# Substitutions in an antibody Fv designed against a PqqD family protein

The target is a PqqD family protein from Priestia: MKQFIRNQDMEAVQLDSEWVILNTEAYTVTKINELGGCCWSLLENPCTIPSLIKSLQTDYHIEDELSFEDMESFLSELIKYGLIDYAN

The starting Fv, with heavy (H:) and light (L:) chains each numbered sequentially: VH: QVQLVQSGAEVKKPGSSVKVSCKASGGTLSNYVISWVRQAPGQGLEYLGYIVFINGFARYNQKFKGRVTITADKSTSTAYMELSSLRSEDTAVYYCARGGGIDTLDWGFDYWGQGTMVTVSS VL: DVVMTQSPLSLPVTLGQPASISCRSSQSNGSFNILAYLYWFQQRPGQSPRRLIYKVSNRDSGVPDRFSGSGSGTDFTLKISRVEAEDVGVYYCMQDHQNRFTFGQGTKLEIK

Structure prediction before any mutation:
């Protein structure tokens, strides 16, 4: 199962319910919603999609049904913008 | 109050290049993003790219990659947009616009230049 | 590769009547989202564009309170509560997604 981890050289700030991630190398600003920010926090360590979903439900008490496909799409966008990468 | 003053109108032949300037008056651009937008006659607005003024980092709309170059001169508070390999469909008014400060969430274009008409004719 | 779709593209309005312009983003919605900010611009005949609304609903300084923006996700609206003669022009929405800016096609507002 593929693992994901956030890249180095990122600065992150939570403003109310939004997260702002600054890529200091590419000088880009990425704004993500609260639930995406929880994923970002968990990706300090290598995670699989199933482990991210479980951690959101247990550690953040998210009761919503979380789609594997939604997470996969979101992580793919974060890889596209250089914010995360495969951990191996 | 900041004003963005652009260089004058230009008439160009196909295959040539044009370089439009955008100078800040009444302020500085050092902590801002300068964006470029064009508008063909009777058409809508089309984004070209931006430059972070203080460090010269530029990003371009993929449609124009390879033909557009955006630069900045800090000593004169001036940004430049150069479009190469001109075609008749590049005939448009070219605008510069200031984004919000580089440390804000508001990069939308709050100040616009007066526009520079570029006509490409054979 | 976001497409912003405005509706209507032509909007004839009687003076003093309300006007409403919608803007839809082709960006998909999910539980995990990269956020995009939505802006509205007015371009009067022969002039440069002017920003009216930033970050969905915030009016710029000097913009009359008859202008209001609303919306979330992929659907956004600009409303003019009472159209005045000076409101003639073309209105554009613009989405800021990852410092990539995409304009809608424009809505031409005319009196009558």
């Amino acid at each position: 199962m593929k693992q994901f981890i956030r890249n180095q050289d990122m600065e992150a700030v939570q403003l109310d319910s939004e997260w702002v991630i600054l890529n200091t190398e590419a000088y880009t600003v990425t704004k993500i919603n609260e639930l995406g920010g929880c994923c970002w926090s968990l990706l300090e360590n290598p995670c699989t999609i199933p482990s991210l979903i479980k951690s959101l439900q247990t550690d953040y008490h998210i009761e919503d049904e979380l789609s594997f496909e939604d997470m996969e799409s979101f992580l793919s966008e974060l890889i596209k913008y250089g914010l995360i990468d495969y951990a191996n | 109050q900041v004003q963005l003053v652009q260089s004058g109108a230009e008439v160009k032949k196909p295959g040539s290049s044009v370089k439009v300037s955008c100078k800040a008056s009444g302020g500085t651009l050092s902590n801002y993003v300068i964006s470029w937008v064009r508008q063909a006659p009777g058409q809508g607005l089309e984004y070209l790219g931006y430059i972070v003024f203080i460090n010269g980092f530029a990003r371009y709309n993929q449609k124009f990659k390879g033909r557009v170059t955006i630069t900045a001169d800090k000593s004169t508070s001036t940004a430049y947009m150069e479009l190469s390999s001109l075609r008749s469909e590049d005939t448009a008014v070219y605008y510069c616009a200031r984004g919000g400060g580089i440390d804000t969430l508001d990069w939308g274009f709050d100040y616009w230049g007066q526009g520079t008409m570029v006509t490409v004719s054979s | 590769d976001v497409v912003m779709t405005q509706s209507p593209l032509s909007l004839p309005v009687t003076l003093g009547q309300p006007a409403s312009i919608s803007c839809r983003s082709s960006q998909s919605n999910g539980s995990f989202n990269i956020l995009a900010y939505l802006y509205w611009f007015q371009q009067r005949p022969g002039q440069s564009p002017r920003r009216l609304i930033y970050k969905v609903s915030n009016r710029d300084s000097g913009v009359p309170d008859r202008f209001s923006g609303s919306g979330s996700g992929t659907d956004f609206t600009l409303k003019i509560s009472r159209v005045e003669a000076e409101d003639v022009g073309v209105y554009y929405c613009m989405q800021d997604h990852q410092n990539r800016f995409t304009f809608g096609q424009g809505t031409k507002l005319e009196i009558k």

All structures and binding effects here are computed predictions, not measurements.

## Trial 1: L:Ile34Ser/L:Gln98Phe

With L:Ile34Ser/L:Gln98Phe in place, predicted binding falls below that of the template, the best design so far and at present the starting Fv. There, L:Ile34 nestles among target residues including Ile32, Phe74, Leu78 and Tyr81, while L:Gln98 hydrogen-bonds to target Thr30. Serine offers less nonpolar surface and phenylalanine cannot make that bond, so either could be responsible. The variant cannot be placed reliably on the target.

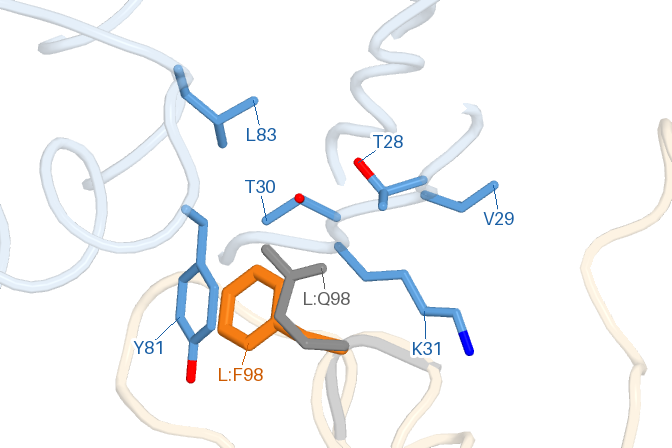
L:Gln98Phe overlaid on the template's pose, with the old side chain gray, the new one orange and target residues, including Thr30 and Tyr81, blue. In every panel, a dashed line is a polar contact in that particular model; the description keeps to bonds found in a majority of the models.

## Trial 2: L:Ser31Arg/L:Leu35Glu

Carrying L:Ser31Arg/L:Leu35Glu, the Fv is predicted to bind more weakly than the template. The backbone of L:Ser31 hydrogen-bonds to target Asn33 and Asp70. L:Leu35 lies against target Glu18, Lys31, Ile32 and Asn33, pairing backbones with that lysine. Glutamate might be repelled by target Glu18, but the variant's pose is too uncertain to tell.

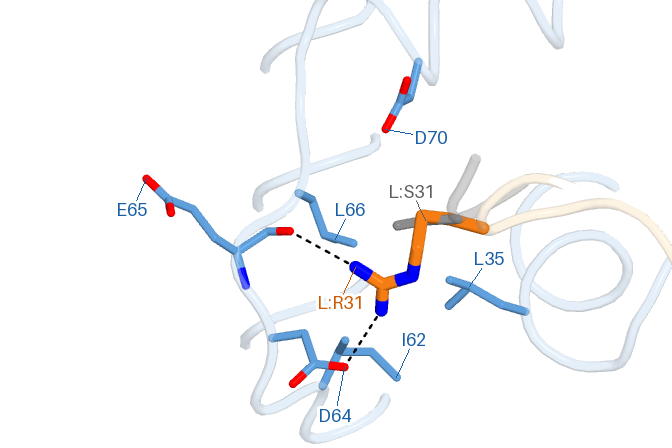
L:Ser31Arg near target Asp64, Glu65 and Asp70.

## Trial 3: L:Leu35Arg/L:Gln98Leu

If the Fv acquires L:Leu35Arg/L:Gln98Leu, the complex is expected to be less stable. No dependable pose emerges. Judging from the template, arginine would bring positive charge beside target Lys31, and leucine would forfeit the hydrogen bond to target Thr30.

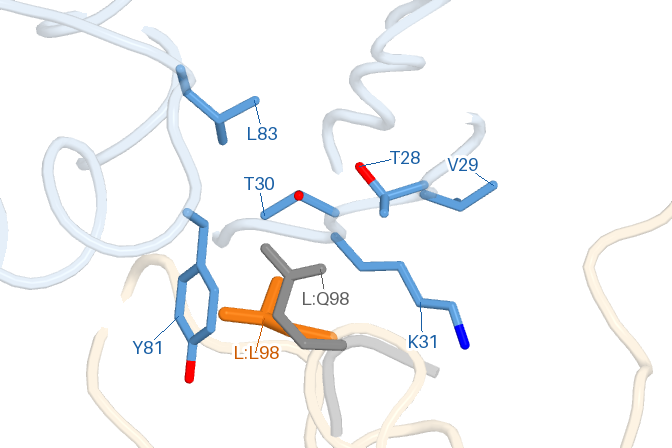
L:Gln98Leu overlaid on the template's pose, near target Thr28, Thr30 and Tyr81.

## Trial 4: L:Ile34Leu

When introduced alone, L:Ile34Leu impairs predicted binding, and the pose becomes uncertain. Leucine matches isoleucine in size and is similarly nonpolar, but branches one carbon farther from the backbone. The surface around target Phe74, Leu78 and Tyr81 may therefore select for shape as well as hydrophobicity.

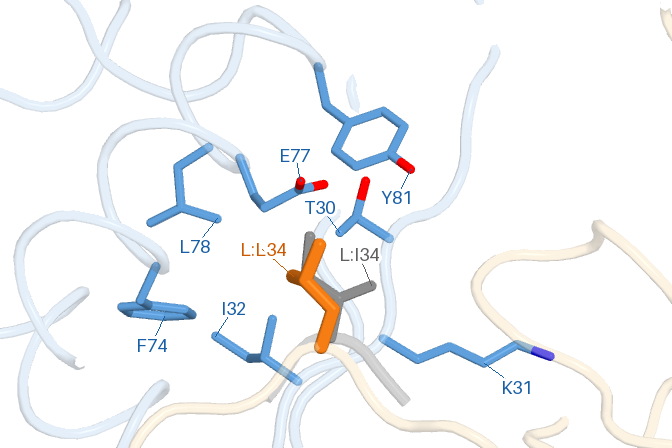
L:Ile34Leu among target Ile32, Phe74, Leu78 and Tyr81.

## Trial 5: L:His97Ile

Predicted binding strength for the L:His97Ile variant is far higher than for the template. Both side chains rest on target Tyr81, but nonpolar isoleucine may suit that ring better than polar histidine. Elsewhere, L:Gln27 gains a hydrogen bond to target Glu77, H:Val52 meets target Ala26 and L:Tyr37 meets target Val29, while H:Leu105 leaves target Leu15. These adjustments may contribute too. The variant becomes the template.

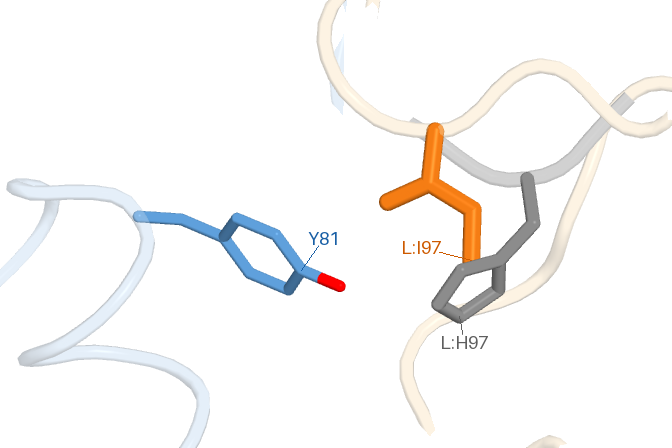
L:His97Ile beside target Tyr81.

## Trial 6: L:Ser31Lys/L:Arg100Pro

The prediction for L:Ser31Lys/L:Arg100Pro is a far worse binder. Lysine keeps serine's backbone hydrogen bond to target Asn33 and adds a salt bridge to target Asp64. Proline, however, makes no lasting contact, whereas L:Arg100 leans on target Tyr81 and hydrogen-bonds to the backbone of target Lys80. That loss, or proline's constraint on the loop, plausibly outweighs the salt bridge.

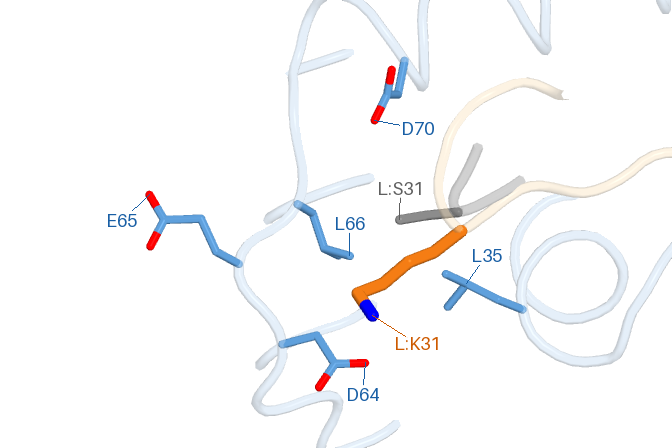
L:Ser31Lys near target Asp64, Glu65 and Asp70.

## Trial 7: L:Ser31Glu/L:Leu35Phe

With L:Ser31Glu/L:Leu35Phe in place, computed binding falls. Phenylalanine keeps leucine's partners, including the backbone pairing with target Lys31. Glutamate retains the backbone bond to target Asn33 but sits close to the likewise negative target Asp64. Repulsion is a reasonable explanation, though the bulkier ring may also carry a cost.

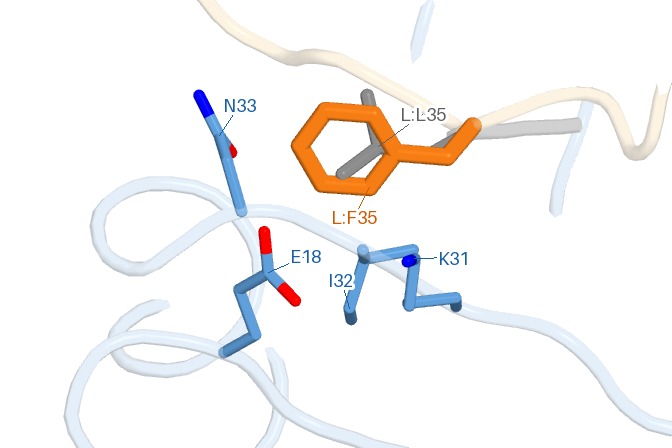
L:Leu35Phe with target Glu18, Lys31, Ile32 and Asn33.

## Trial 8: L:Gly30Asp

Carrying L:Gly30Asp, the Fv is expected to be a weaker binder than the template. Glycine only grazes target Asp70, whereas aspartate presses against it. The added contact brings like charges together, which probably explains the decline.

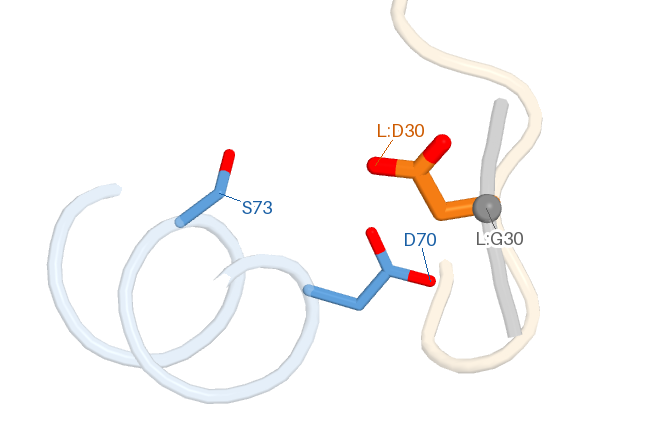
L:Gly30Asp near target Asp70 and Ser73.

## Trial 9: L:Phe32Thr

Should the Fv acquire L:Phe32Thr, the complex is predicted to be far less stable. L:Phe32, in CDR-L1, occupies a largely nonpolar pocket formed by target Leu35, Cys39, Leu56, Leu66, Asp70, Met71 and Phe74. Threonine merely brushes target Glu77, and neighboring backbone hydrogen bonds to target Asn33 are lost. The ring appears both to fill the pocket and to position its loop.

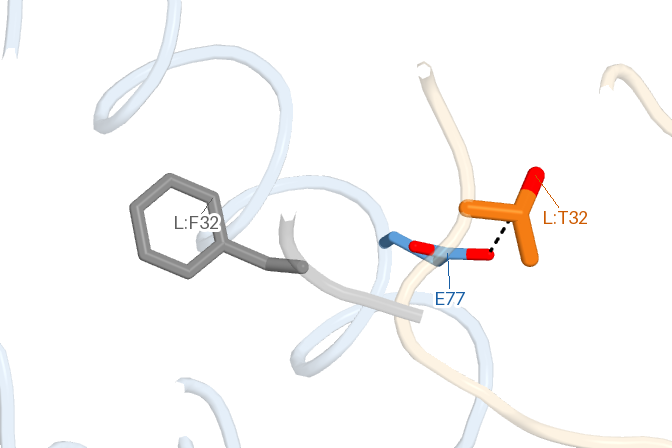
L:Phe32Thr near target Glu77, with the template overlaid on the new pose.

## Trial 10: H:Tyr50Trp

Introducing H:Tyr50Trp has essentially no effect on predicted binding. Tyrosine hydrogen-bonds to the backbone of target Ala26, while tryptophan instead lies against target Tyr27. H:Asn55 and H:Phe57 also gain contact with target Tyr27, as some contacts with target Glu25, Ala26 and Val29 disappear. Gains and losses seem to cancel, and the template keeps H:Tyr50.

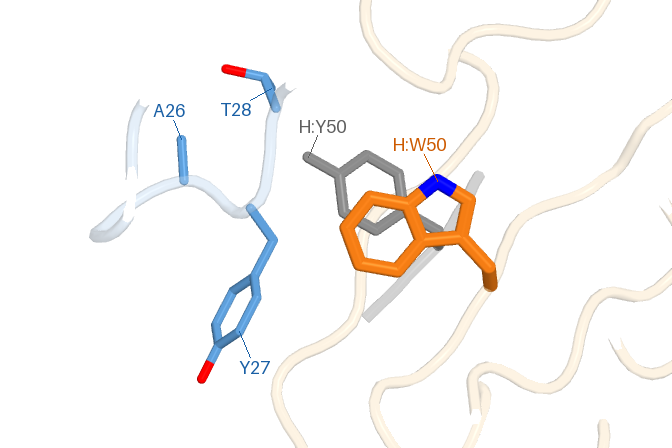
H:Tyr50Trp beside target Ala26, Tyr27 and Thr28.

## Trial 11: L:Phe32Pro/L:Leu35Phe

Modelled binding strength for L:Phe32Pro/L:Leu35Phe is far lower than for the template, and the variant has no trustworthy pose. L:Leu35Phe preserves its contacts in trial 7, so suspicion falls mainly on proline, which removes the pocket-filling aromatic ring and restricts the backbone.

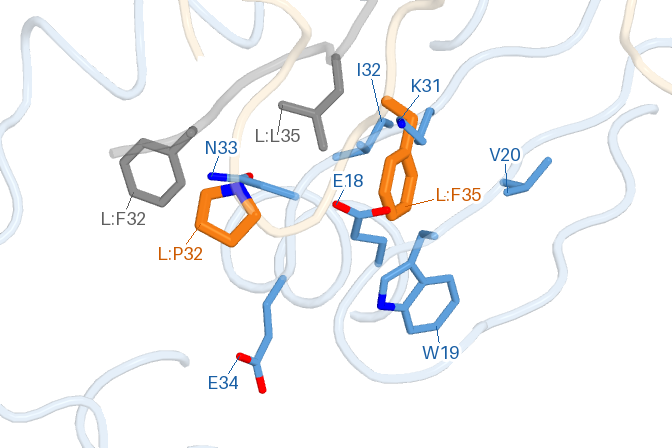
L:Phe32Pro/L:Leu35Phe overlaid on the template's pose, near target Glu18, Lys31, Ile32 and Asn33.

## Trial 12: L:Phe32Asn/L:Asn99His

For L:Phe32Asn/L:Asn99His, the computed verdict is a far worse binder. Histidine preserves the hydrogen bond from L:99 to the backbone of target Tyr27 and adds contact with target Thr28. The small, polar asparagine at L:32 abandons the pocket and only skims target Asn33. As in trial 9, losing the ring is the likely cause.

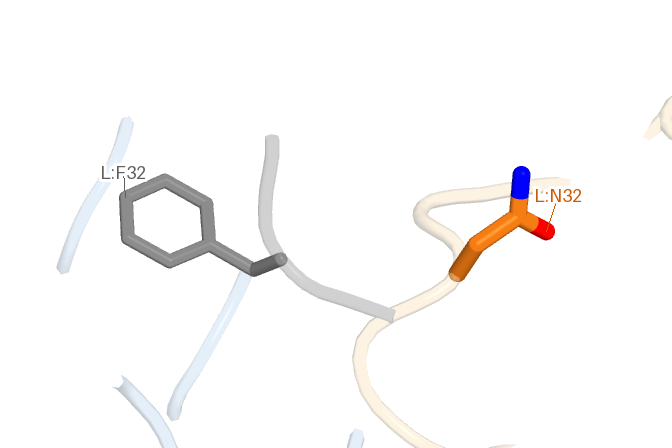
L:Phe32Asn, with the template overlaid on the new pose and no target residue near enough to draw.

## Trial 13: L:Phe32Trp

With L:Phe32Trp in place, predicted binding falls steeply. Tryptophan still touches target Leu35, Asp70 and Met71 and makes a backbone hydrogen bond to target Asn33, but misses target Cys39, Leu56, Leu66 and Phe74. Being aromatic is apparently not enough: the larger ring system may not seat fully.

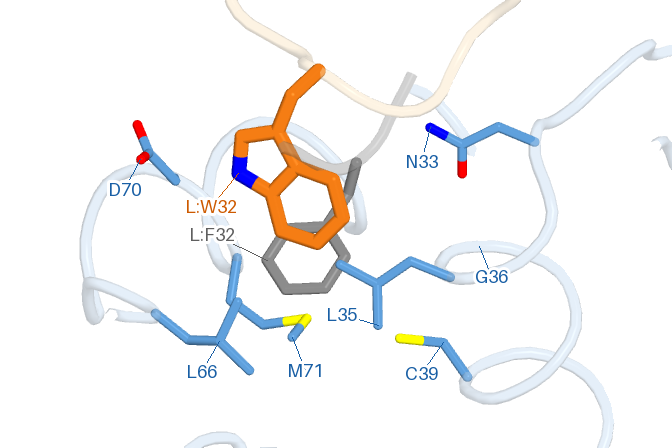
L:Phe32Trp with target Leu35, Cys39, Asp70 and Met71.

## Trial 14: L:Ser31Asn/L:Ile97Leu

Carrying L:Ser31Asn/L:Ile97Leu, the Fv is modelled as a weaker binder than the template. Asparagine keeps the backbone hydrogen bond to target Asn33 and adds one to target Asp70, while leucine, like isoleucine, rests on target Tyr81. L:Gln27 loses its bond to target Glu77, but L:Gln98 gains one to target Thr28. These contacts do not clearly explain the decline.

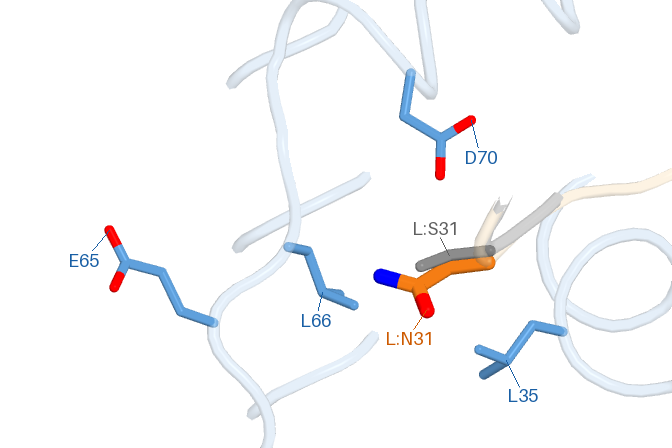
L:Ser31Asn near target Glu65, Leu66 and Asp70.

## Trial 15: H:Tyr50Asp/L:Gly30Ile

If the Fv takes on H:Tyr50Asp/L:Gly30Ile, the complex is expected to be less stable. Aspartate loses tyrosine's bond to target Ala26 and finds no steady partner. At L:30, a glancing contact with target Asp70 gives way to one with target Glu77. The pose shifts, with H:Leu105 gaining contacts while H:Val52 leaves target Ala26 and Tyr27. A disturbed CDR-H2 may be the cost, though neither substitution is tested alone.

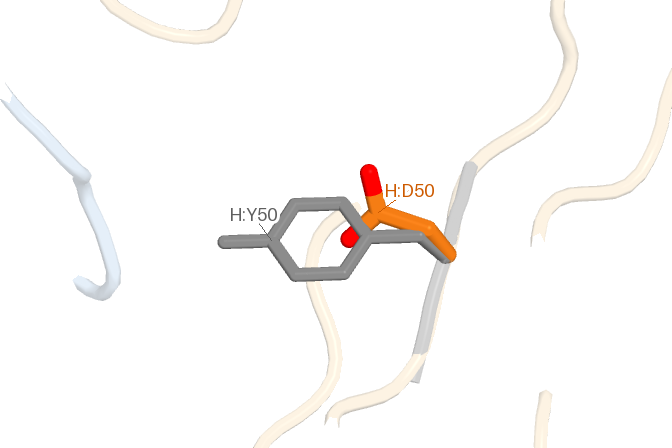
H:Tyr50Asp, with the template overlaid on the new pose and no target residue within drawing range.

## Trial 16: H:Trp107Phe/L:Asn33Arg

When introduced into the template, H:Trp107Phe/L:Asn33Arg improves predicted binding. In CDR-H3, tryptophan touches target Val29, whereas the smaller phenylalanine also meets target Tyr27 and Thr28. Arginine preserves asparagine's backbone hydrogen bonds to target Asn33. The smaller ring may fit more snugly, or the positive charge may suit this acidic target; the trial cannot separate them. Both substitutions are kept.

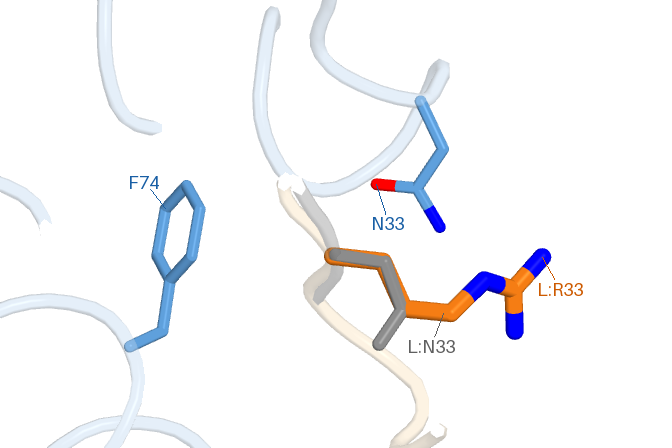
L:Asn33Arg beside target Asn33 and Phe74.

## The resulting design

The best design carries L:His97Ile/H:Trp107Phe/L:Asn33Arg. It has a confidently modelled interface and is predicted to bind far better than the starting Fv.

Its sequence: VH: QVQLVQSGAEVKKPGSSVKVSCKASGGTLSNYVISWVRQAPGQGLEYLGYIVFINGFARYNQKFKGRVTITADKSTSTAYMELSSLRSEDTAVYYCARGGGIDTLDFGFDYWGQGTMVTVSS VL: DVVMTQSPLSLPVTLGQPASISCRSSQSNGSFRILAYLYWFQQRPGQSPRRLIYKVSNRDSGVPDRFSGSGSGTDFTLKISRVEAEDVGVYYCMQDIQNRFTFGQGTKLEIK

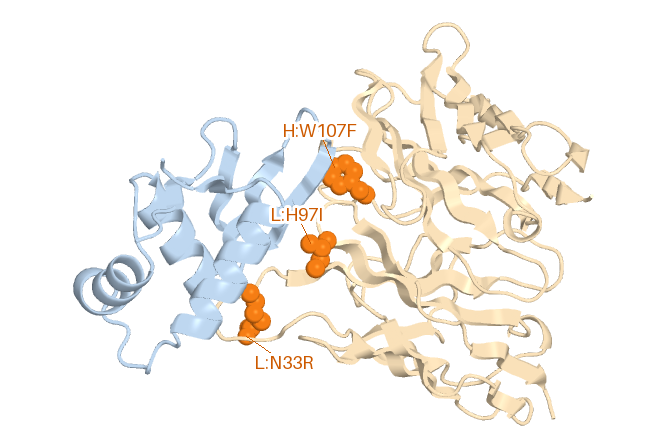
The whole final complex, with the target pale blue, the Fv pale orange and side chains that differ from the start as orange spheres.

## What this target wants from a binder

The predictions favor a CDR-L1 with closely fitting nonpolar side chains: phenylalanine at L:32 for the pocket around target Leu35, Met71 and Phe74, and isoleucine at L:34 against target Leu78 and Tyr81. Even the conservative L:Phe32Trp and L:Ile34Leu are disfavored. Backbone hydrogen bonds to target Lys31 and Asn33 secure the same loop. L:Ser31 and L:Leu35 are sensible to keep, though they are only changed in pairs.

In CDR-L3, the predictions strongly favor isoleucine over histidine at L:97, beside target Tyr81, and more tentatively support keeping L:Gln98 and L:Arg100. The heavy chain covers target Glu25 to Val29, where tyrosine and tryptophan serve about equally at H:50, and H:Phe107 is favored together with L:Arg33.

They argue against shrinking or enlarging L:Phe32 and against placing negative charge beside target Asp70. On the weaker evidence of paired substitutions, they also discourage acidic residues near target Asp64 and proline in the contacting light-chain loops.